Designing a small helical binder for a bacterial decarboxylase

The chemical problem at this site is a mixed surface: aliphatic and aromatic side chains lie among charged groups and exposed loop backbone. A binder has to cover the nonpolar parts without leaving polar groups buried and unpaired. The target is 2-oxo-4-hydroxy-4-carboxy-5-ureidoimidazoline decarboxylase from Actinomycetes, and the binder is an 86-residue miniprotein. All structures and binding effects here are computational estimates that only experiments could confirm.

Target sequence: MPLALAEFNSAPAAELRPTLTACLAVPRWVDTVLEGRPYADFAALSKAADSATPLRRNEIRDAIAAHPRIGERPTSKGSDADWSRSEQSGVDNADEFAAANAEYEARFGHVFLVCASGRSGEELLANLRSRLGNDPETELDVAGAELAKIAQLRLAKAVTA

Starting binder: SYKMMLKIVSNMSDKELYKFLQFLSEYGKIVAKNGTKEDAEIIKLILRVLKELKKSGGDMDPYVEQYLYVIIDQLEKVLKIVEENN

A model of the two together, with the target as the first chain:
Amino acid sequence: MPLALAEFNSAPAAELRPTLTACLAVPRWVDTVLEGRPYADFAALSKAADSATPLRRNEIRDAIAAHPRIGERPTSKGSDADWSRSEQSGVDNADEFAAANAEYEARFGHVFLVCASGRSGEELLANLRSRLGNDPETELDVAGAELAKIAQLRLAKAVTA
Amino acid sequence: SYKMMLKIVSNMSDKELYKFLQFLSEYGKIVAKNGTKEDAEIIKLILRVLKELKKSGGDMDPYVEQYLYVIIDQLEKVLKIVEENN
Repeated sequence: MPLALAEFNSAPAAELRPTLTACLAVPRWVDTVLEGRPYADFAALSKAADSATPLRRNEIRDAIAAHPRIGERPTSKGSDADWSRSEQSGVDNADEFAAANAEYEARFGHVFLVCASGRSGEELLANLRSRLGNDPETELDVAGAELAKIAQLRLAKAVTA
Repeated sequence: SYKMMLKIVSNMSDKELYKFLQFLSEYGKIVAKNGTKEDAEIIKLILRVLKELKKSGGDMDPYVEQYLYVIIDQLEKVLKIVEENN
């Protein structure tokens, strides 16, 4: 249940930490948001949250590691023949997405994260395929930028003007 | 009915929703090959529910949300195929 901004501004910091950590599991970001209170409007809150970005690489690794995995995921590393034949049909995009995610996790050692808002499923799959080609440190920085976007959307749902 | 399905799906945990979306992917692949007009109507209902869930985004696990978007696109393509074949 979202908090009104006035309520957010006056609530004890300890009561808000779980909500803010759910937005982004980066203690420095959470502290930055709490320490900037009171905020005149949501735009001020959003700007303060952005002042803690870009995230440091160790913060990004920790934030990603805090994400629980969702059940068992299929691995398709050894069976990518269907992958090339089905690329343009679109009726098995979910299989392609799952397989590409498994490849991403194997290569980078962490789950794939992208801010889905404003993107189609095809754009998300294309984003994933493109990022598979990044060097690991570049990819970590990209993942961190996506985490920051996700954090802003979550903050907007948690605090209402 | 739409309202019933939306209520059920909206109350799913992230794990339950992910399993449901996996089921929908398998259903869509079957229907793309052998789907009927009745399947097209079922897919339309499902798409309406999933698109409403998409509007509420930001509360679900980011991986599940991405998968939801991919499934919506997949089912839209399946629907087009089934409608063209019937």

In the starting model, the binder's fourth helix runs along target F97, V114, A116 and L124 and continues toward target V91 and E122. Its second helix meets target I70 and D95, and the loop before helix 4 reaches target R154. Each step makes one or two replacements in the parent, the best design so far, and is judged against it.

Step 1. Y67->V + Q74->L is predicted to bind worse. In binder helix 4, Y67 lies against target A94 and F97, whereas the smaller valine reaches only F97. Leucine at 74 still touches target V91 but cannot make the glutamine's hydrogen bonds to the backbone of target V91 and A94. Either loss could be responsible, and the starting design remains the parent.

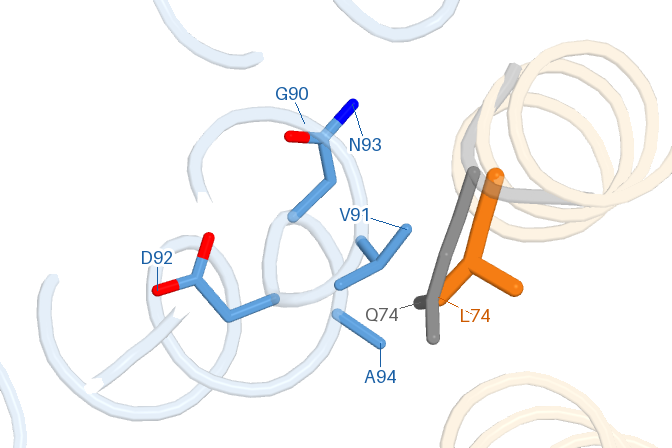
Q74->L beside target V91, N93 and A94, with the old side chain in gray, the new one in orange and target residues in blue. Dashes in these pictures mark polar contacts in a single prediction; a bond that most other predictions lack is treated as absent in the text.

Step 2. V64->W leaves predicted binding essentially unchanged. Both side chains rest on target I70 from the first turn of helix 4, so the large indole finds no additional partner. Nearby, binder Q66 trades a backbone hydrogen bond with target V114 for one with F112, and binder Y63 and Y67 lose contact with target N101 and F97, respectively. The tryptophan is not kept.

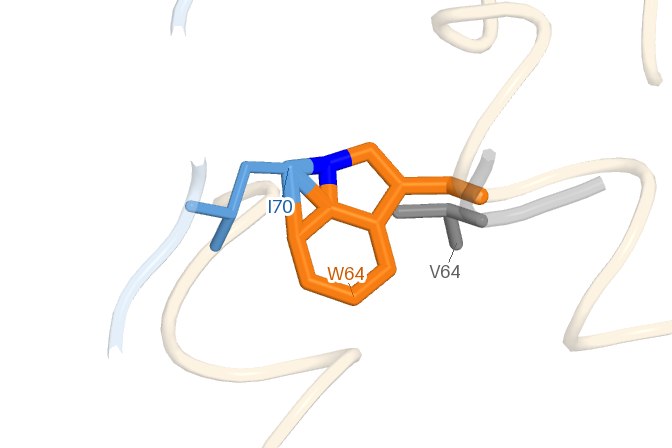
V64->W next to target I70.

Step 3. With S56->E, the prediction stays about level. This helix 3 position only grazes target K157, as either serine or glutamate. Opposite charges could pair here, but no salt bridge forms in the model, and the parent stands.

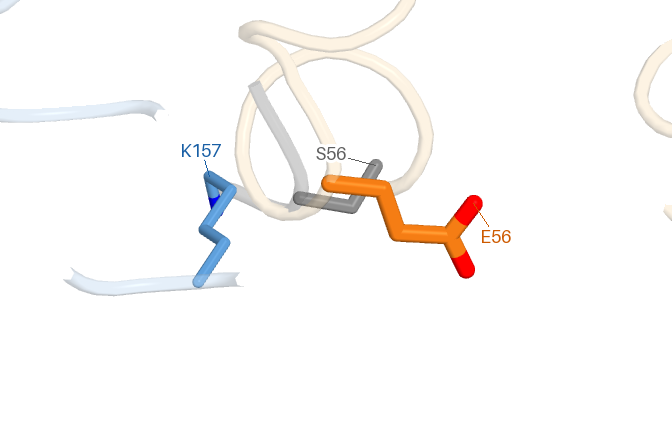
S56->E near target K157.

Step 4. Y18->A makes no clear difference to predicted binding. Cutting this helix 2 ring back to a methyl group removes most of its contact with target I70, and binder Q74 loses its hydrogen bond to the backbone of target A94. Neither interaction seems essential in this parent, which is retained with its tyrosine.

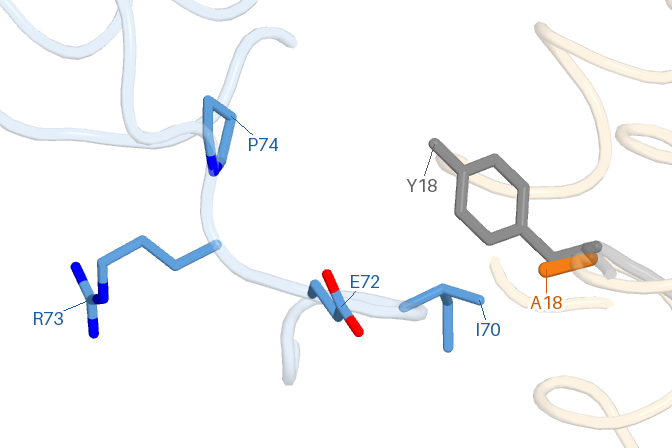
Y18->A with target I70, E72, R73 and P74.

Step 5. E26->N + E65->K comes out behind in the prediction. Asparagine in helix 2 removes an acid that sat close to target D95, which should ease repulsion. In helix 4, however, lysine gives up the contact of E65 with target A116 and brings a positive charge near target K157. The binder also loses hydrogen bonds from the M60 backbone to target R154 and from Q74 to target A94. The new repulsion is a plausible cause, though the pair cannot establish it, and both replacements are dropped.

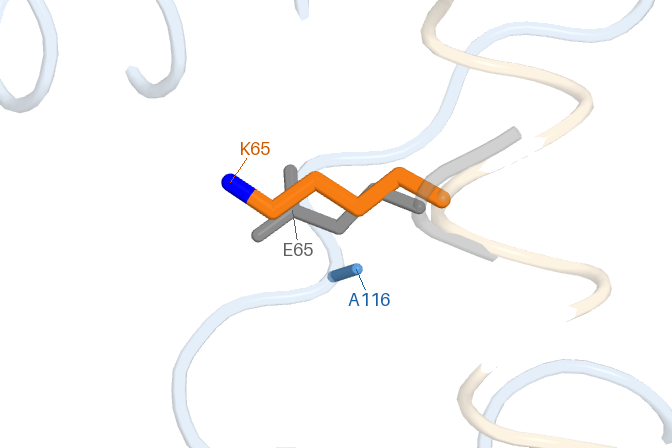
E65->K beside target A116.

Step 6. S25->Y + V78->I gives a poorer predicted binder. Where serine in helix 2 scarcely reached target A94 and D95, tyrosine lies against both and hydrogen-bonds to D95. Yet the salt bridge from binder K29 to target D95 disappears, and target V91 loses its contacts with binder A32 and with position 78 in helix 4. The added bulk may disturb how the two helices sit, at a cost exceeding the local gain. The parent stays.

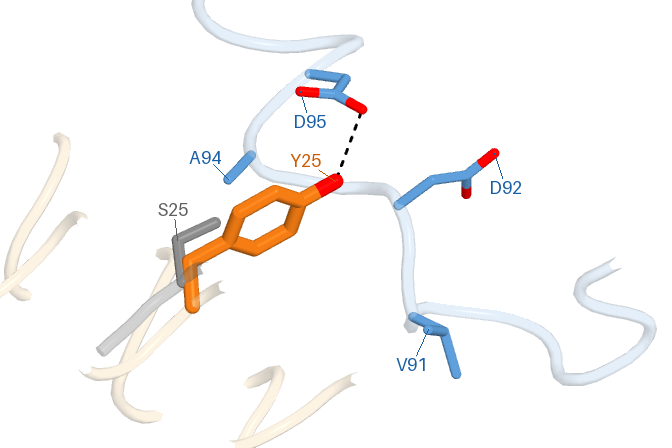
S25->Y facing target V91, D92, A94 and D95.

Step 7. A32->I + Y69->F is predicted to bind about as well as the parent. Isoleucine in helix 2 touches target V91, as alanine does. Phenylalanine in helix 4 keeps the tyrosine's contacts with target A116 and L124, suggesting that the hydroxyl contributes little. The backbone hydrogen bond from binder M60 to target R154 is lost without evident cost. Neither replacement is carried forward.

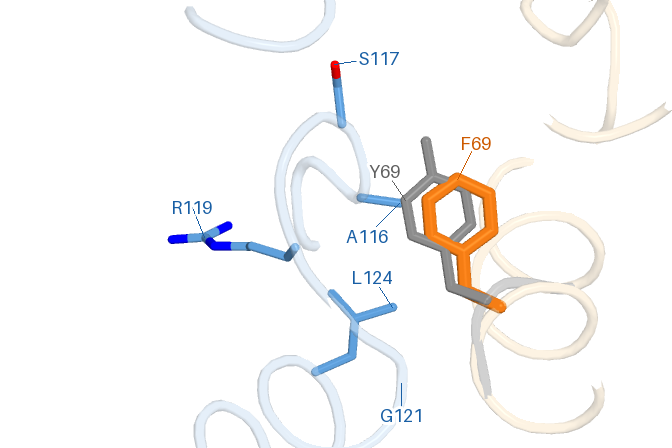
Y69->F among target A116, S117, R119, G121 and L124.

Step 8. G58->I is predicted to bind far better. The glycine, in the loop before helix 4, only brushes target R154 and K157, and the isoleucine has no persistent target contact at all. The differences appear farther along the binder: D61 gains a hydrogen bond to target H67, Y63 moves onto target I70 and G71 and away from N101, and P62 leaves target L113. Direct contact cannot explain the gain. One possibility is that a branched residue restricts the flexible loop and seats the start of helix 4 more favorably. This design becomes the parent.

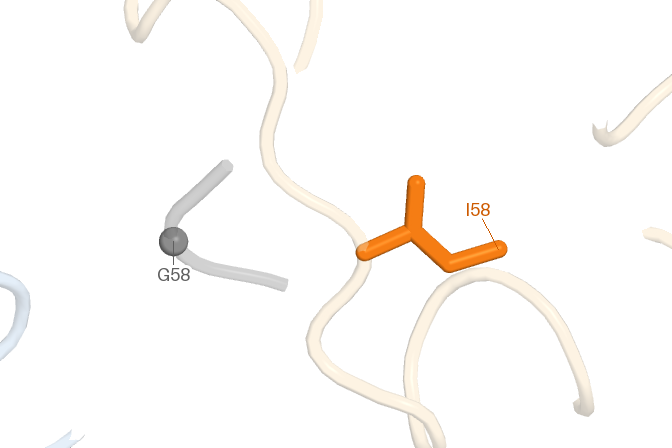
G58->I, with the old binder laid onto the new pose and no target residue close enough to be drawn.

Step 9. Q66->F + D73->T is predicted to bind better. Glutamine 66 sits in helix 4 against target F97, F112 and V114, hydrogen-bonding to the backbone of the latter two. Phenylalanine gives up those bonds but keeps the packing and extends it to target L124, L125 and L128, a nonpolar pocket that should suit an aromatic ring. Two turns along, threonine keeps the aspartate's hydrogen bond to the backbone of target G121, loses the one to E122, and rests against that glutamate without a negative charge of its own. Elsewhere, binder Y63 reaches target F97, V70 shifts from target A94 to L125, and Y18 hydrogen-bonds to target E72. The gain belongs to the pair, and both replacements enter the new parent.

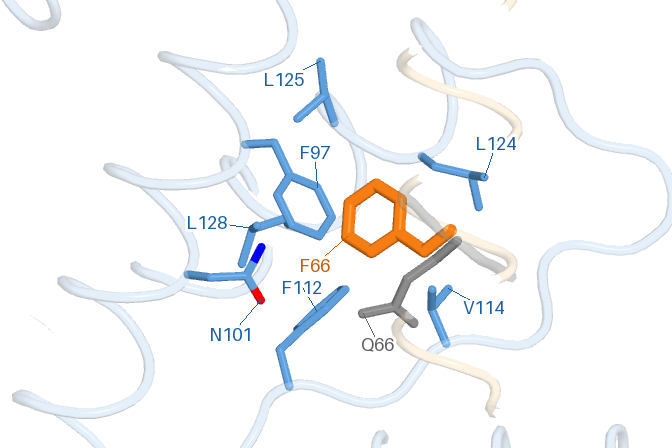
Q66->F surrounded by target F97, F112, V114, L124, L125 and L128.

Step 10. With E52->K + F66->Q, predicted binding is reduced. Position 52 in helix 3 makes no lasting target contact with either charge. Glutamine at 66 recovers its backbone hydrogen bonds to target F112 and V114 but no longer reaches L124, L125 or L128, and binder Y63 slips off target F97. The emptier pocket is the likelier cause, although an indirect effect of the charge reversal cannot be excluded. The parent is kept.

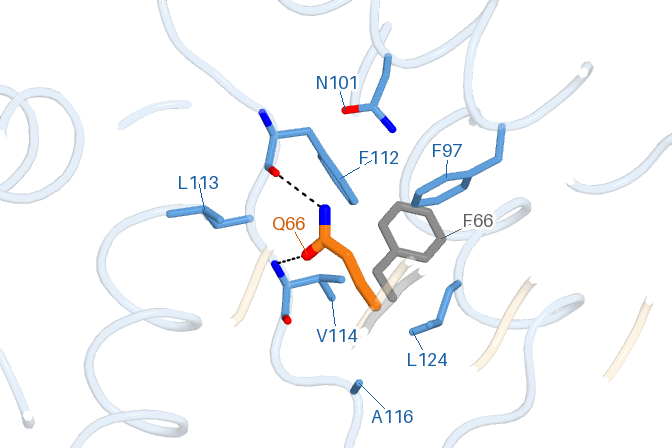
F66->Q with target F97, F112, V114 and L124.

Step 11. F66->M is a much poorer predicted binder. Methionine still meets target F97, F112, V114 and L124 but falls short of L125 and L128, and binder P62 loses contact with target I150. Because this replacement is made alone, it shows that the prediction depends strongly on position 66. Hydrophobicity is apparently not enough: a flexible chain neither fills the pocket like the ring nor offers glutamine's compensating hydrogen bonds. Phenylalanine stays.

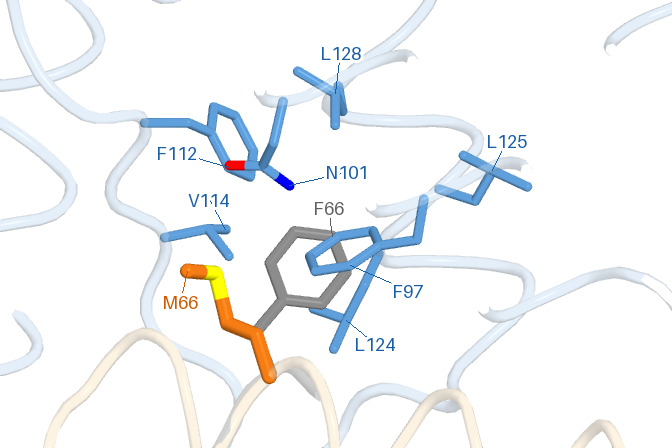
F66->M in the pocket of target F97, F112, V114, L124, L125 and L128.

Step 12. K3->E has no appreciable effect on predicted binding, and the parent is retained. Neither residue at this helix 1 position engages the target. The hydrogen bonds from binder Y18 and Q22 to target E72 vanish even so. They also disappear in steps 10 and 11, but their harmless loss here suggests that they do not account for those outcomes.

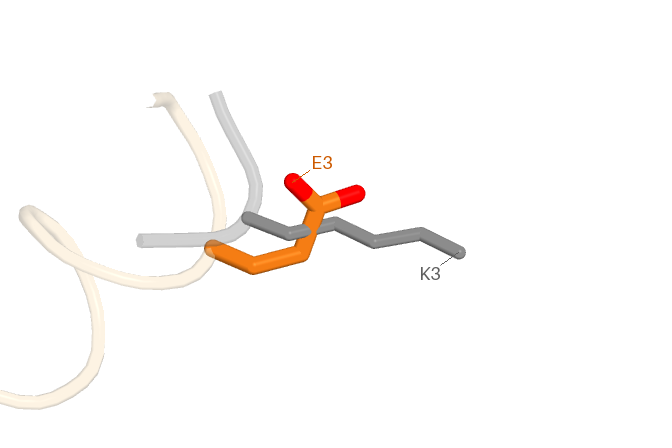
K3->E, with no target residue close enough to be drawn.

Step 13. E65->I + Y67->T comes out far behind in the prediction. Isoleucine hardly reaches target A116, on which the glutamate rested, while threonine loses target A94 and keeps only a glancing contact with F97. The binder loop gains contacts with target L153, R154 and K157, and helix 2 loses some around target I70 and G71. Steps 1 and 5 also alter position 67 or 65 and also fall behind, so either could contribute here. Both replacements are discarded.

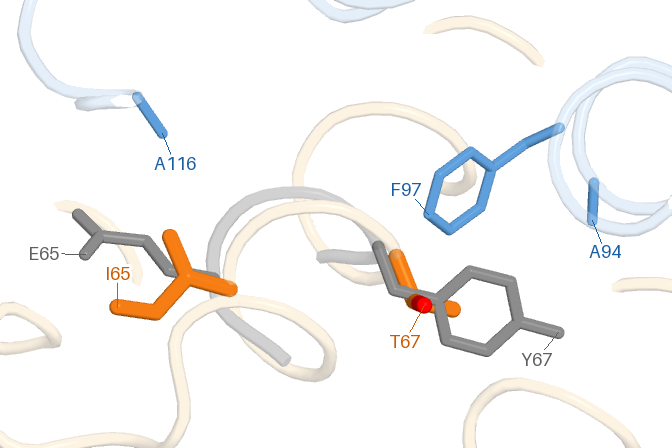
Y67->T + E65->I opposite target A94, F97 and A116.

Step 14. For Q22->K + Y67->F, predicted binding is about unchanged. Lysine in helix 2 turns a hydrogen bond with target E72 into a salt bridge, while binder Y18 loses its bond to the same acid. Phenylalanine at 67 covers target A94 and F97 as tyrosine does. Set beside the valine and threonine variants, this suggests that the ring matters more than its hydroxyl. The parent is not replaced.

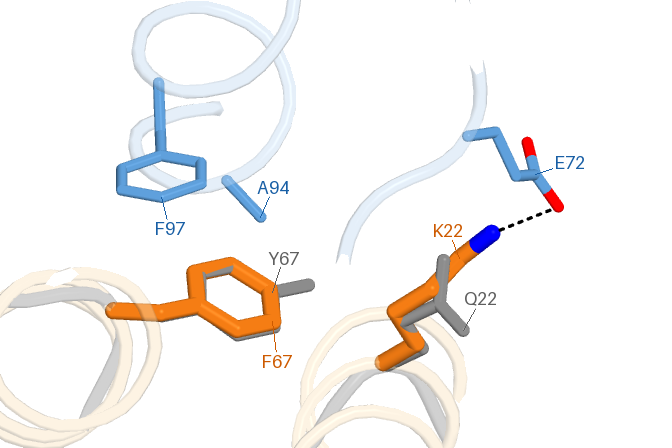
Y67->F + Q22->K with target A94, F97 and E72.

Step 15. Y63->G + F66->Q is predicted to bind worse. Y63, near the start of helix 4, spans target I70, G71, F97 and N101, whereas glycine merely skims target L113 and is also a poor helix former. Glutamine at 66 hydrogen-bonds to the backbone of target V114 but again misses L124, L125 and L128. Since step 10 also falls behind with this glutamine, the cost of removing Y63 remains uncertain. The parent keeps both rings.

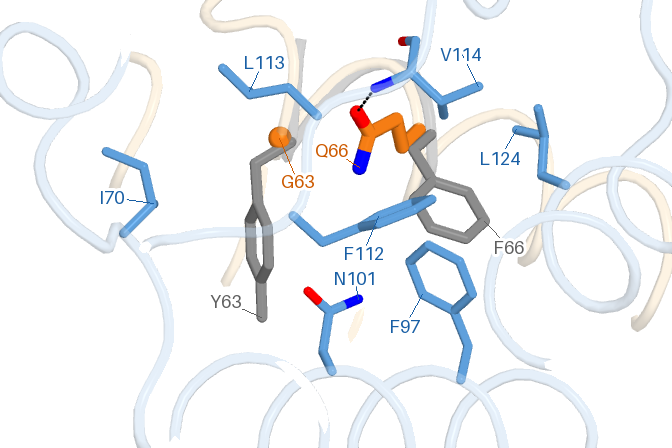
F66->Q + Y63->G with target I70, F97, N101, F112, V114 and L124.

Step 16. M60->I neither improves nor reduces predicted binding to any clear degree. This loop position loses its backbone hydrogen bond to target R154, binder K15 leaves target I70, and the bonds from helix 2 to target E72 drop out. As in step 7, the bond from position 60 appears dispensable. Methionine is retained.

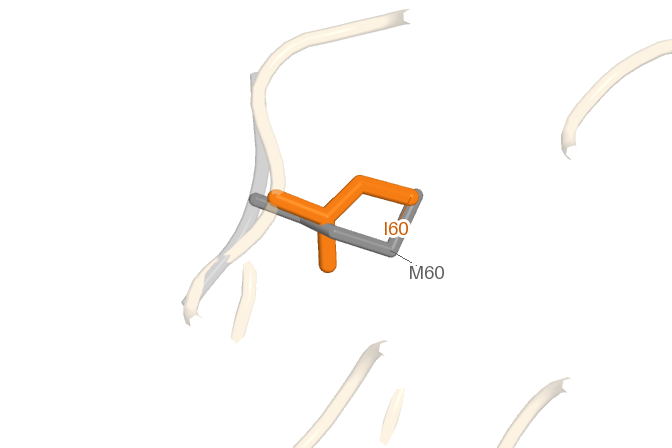
M60->I, with no target residue near enough to be shown.

Step 17. Q22->K on its own comes out even with the parent in the prediction. Lysine again forms a salt bridge with target E72, and binder Y18 again loses its hydrogen bond there. The exchange may simply balance, or competition from water may limit the value of the charge pair. The result also implies that Y67->F in step 14 is roughly neutral by itself. The lysine is not adopted.

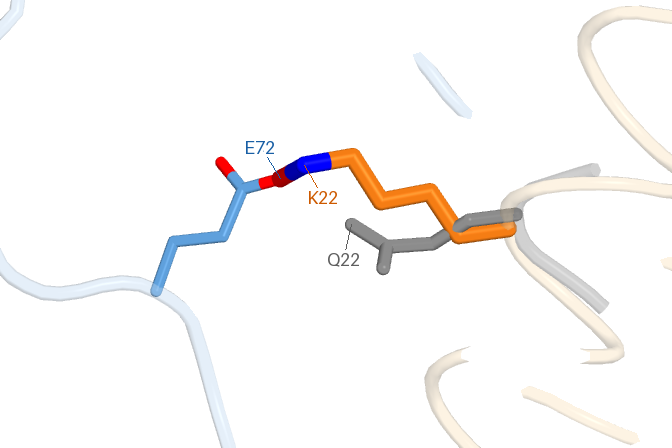
Q22->K beside target E72.

The best design is the one from step 9, carrying G58->I + Q66->F + D73->T. It is predicted to bind far better than the starting design, and its interface is modelled with confidence.

Final binder: SYKMMLKIVSNMSDKELYKFLQFLSEYGKIVAKNGTKEDAEIIKLILRVLKELKKSGIDMDPYVEFYLYVIITQLEKVLKIVEENN

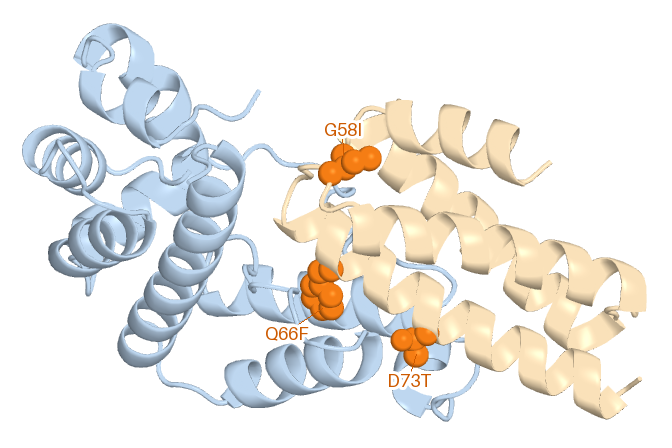
The whole final complex, with the target in pale blue, the binder in pale orange and the side chains that differ from the start as orange spheres.

For this target, the predictions favor an interface carried by binder helix 4. The clearest preference is phenylalanine at 66, filling the pocket of target F97, F112, V114, L124, L125 and L128. Aromatic rings at 63 and 67 flank it on target F97, and tyrosine or phenylalanine serves at 67 and 69, although the smaller residues at 63 and 67 are tested only in pairs. In the preceding loop, isoleucine at 58 is strongly preferred to glycine, probably for conformational reasons. Toward the end of the helix, the favored design has a neutral threonine at 73 near target G121 and E122 and a glutamine at 74 that can bond to target backbone, though neither is tested alone.

The predictions argue against methionine or glutamine at 66 and, less certainly, against small residues at 67, lysine or isoleucine in place of E65, and combined extra bulk at 25 and 78. The replacements tried at binder positions 3, 18, 22, 56, 60 and 64 offer little predicted benefit, so the fit of helix 4 and the shape of the loop leading into it deserve attention first.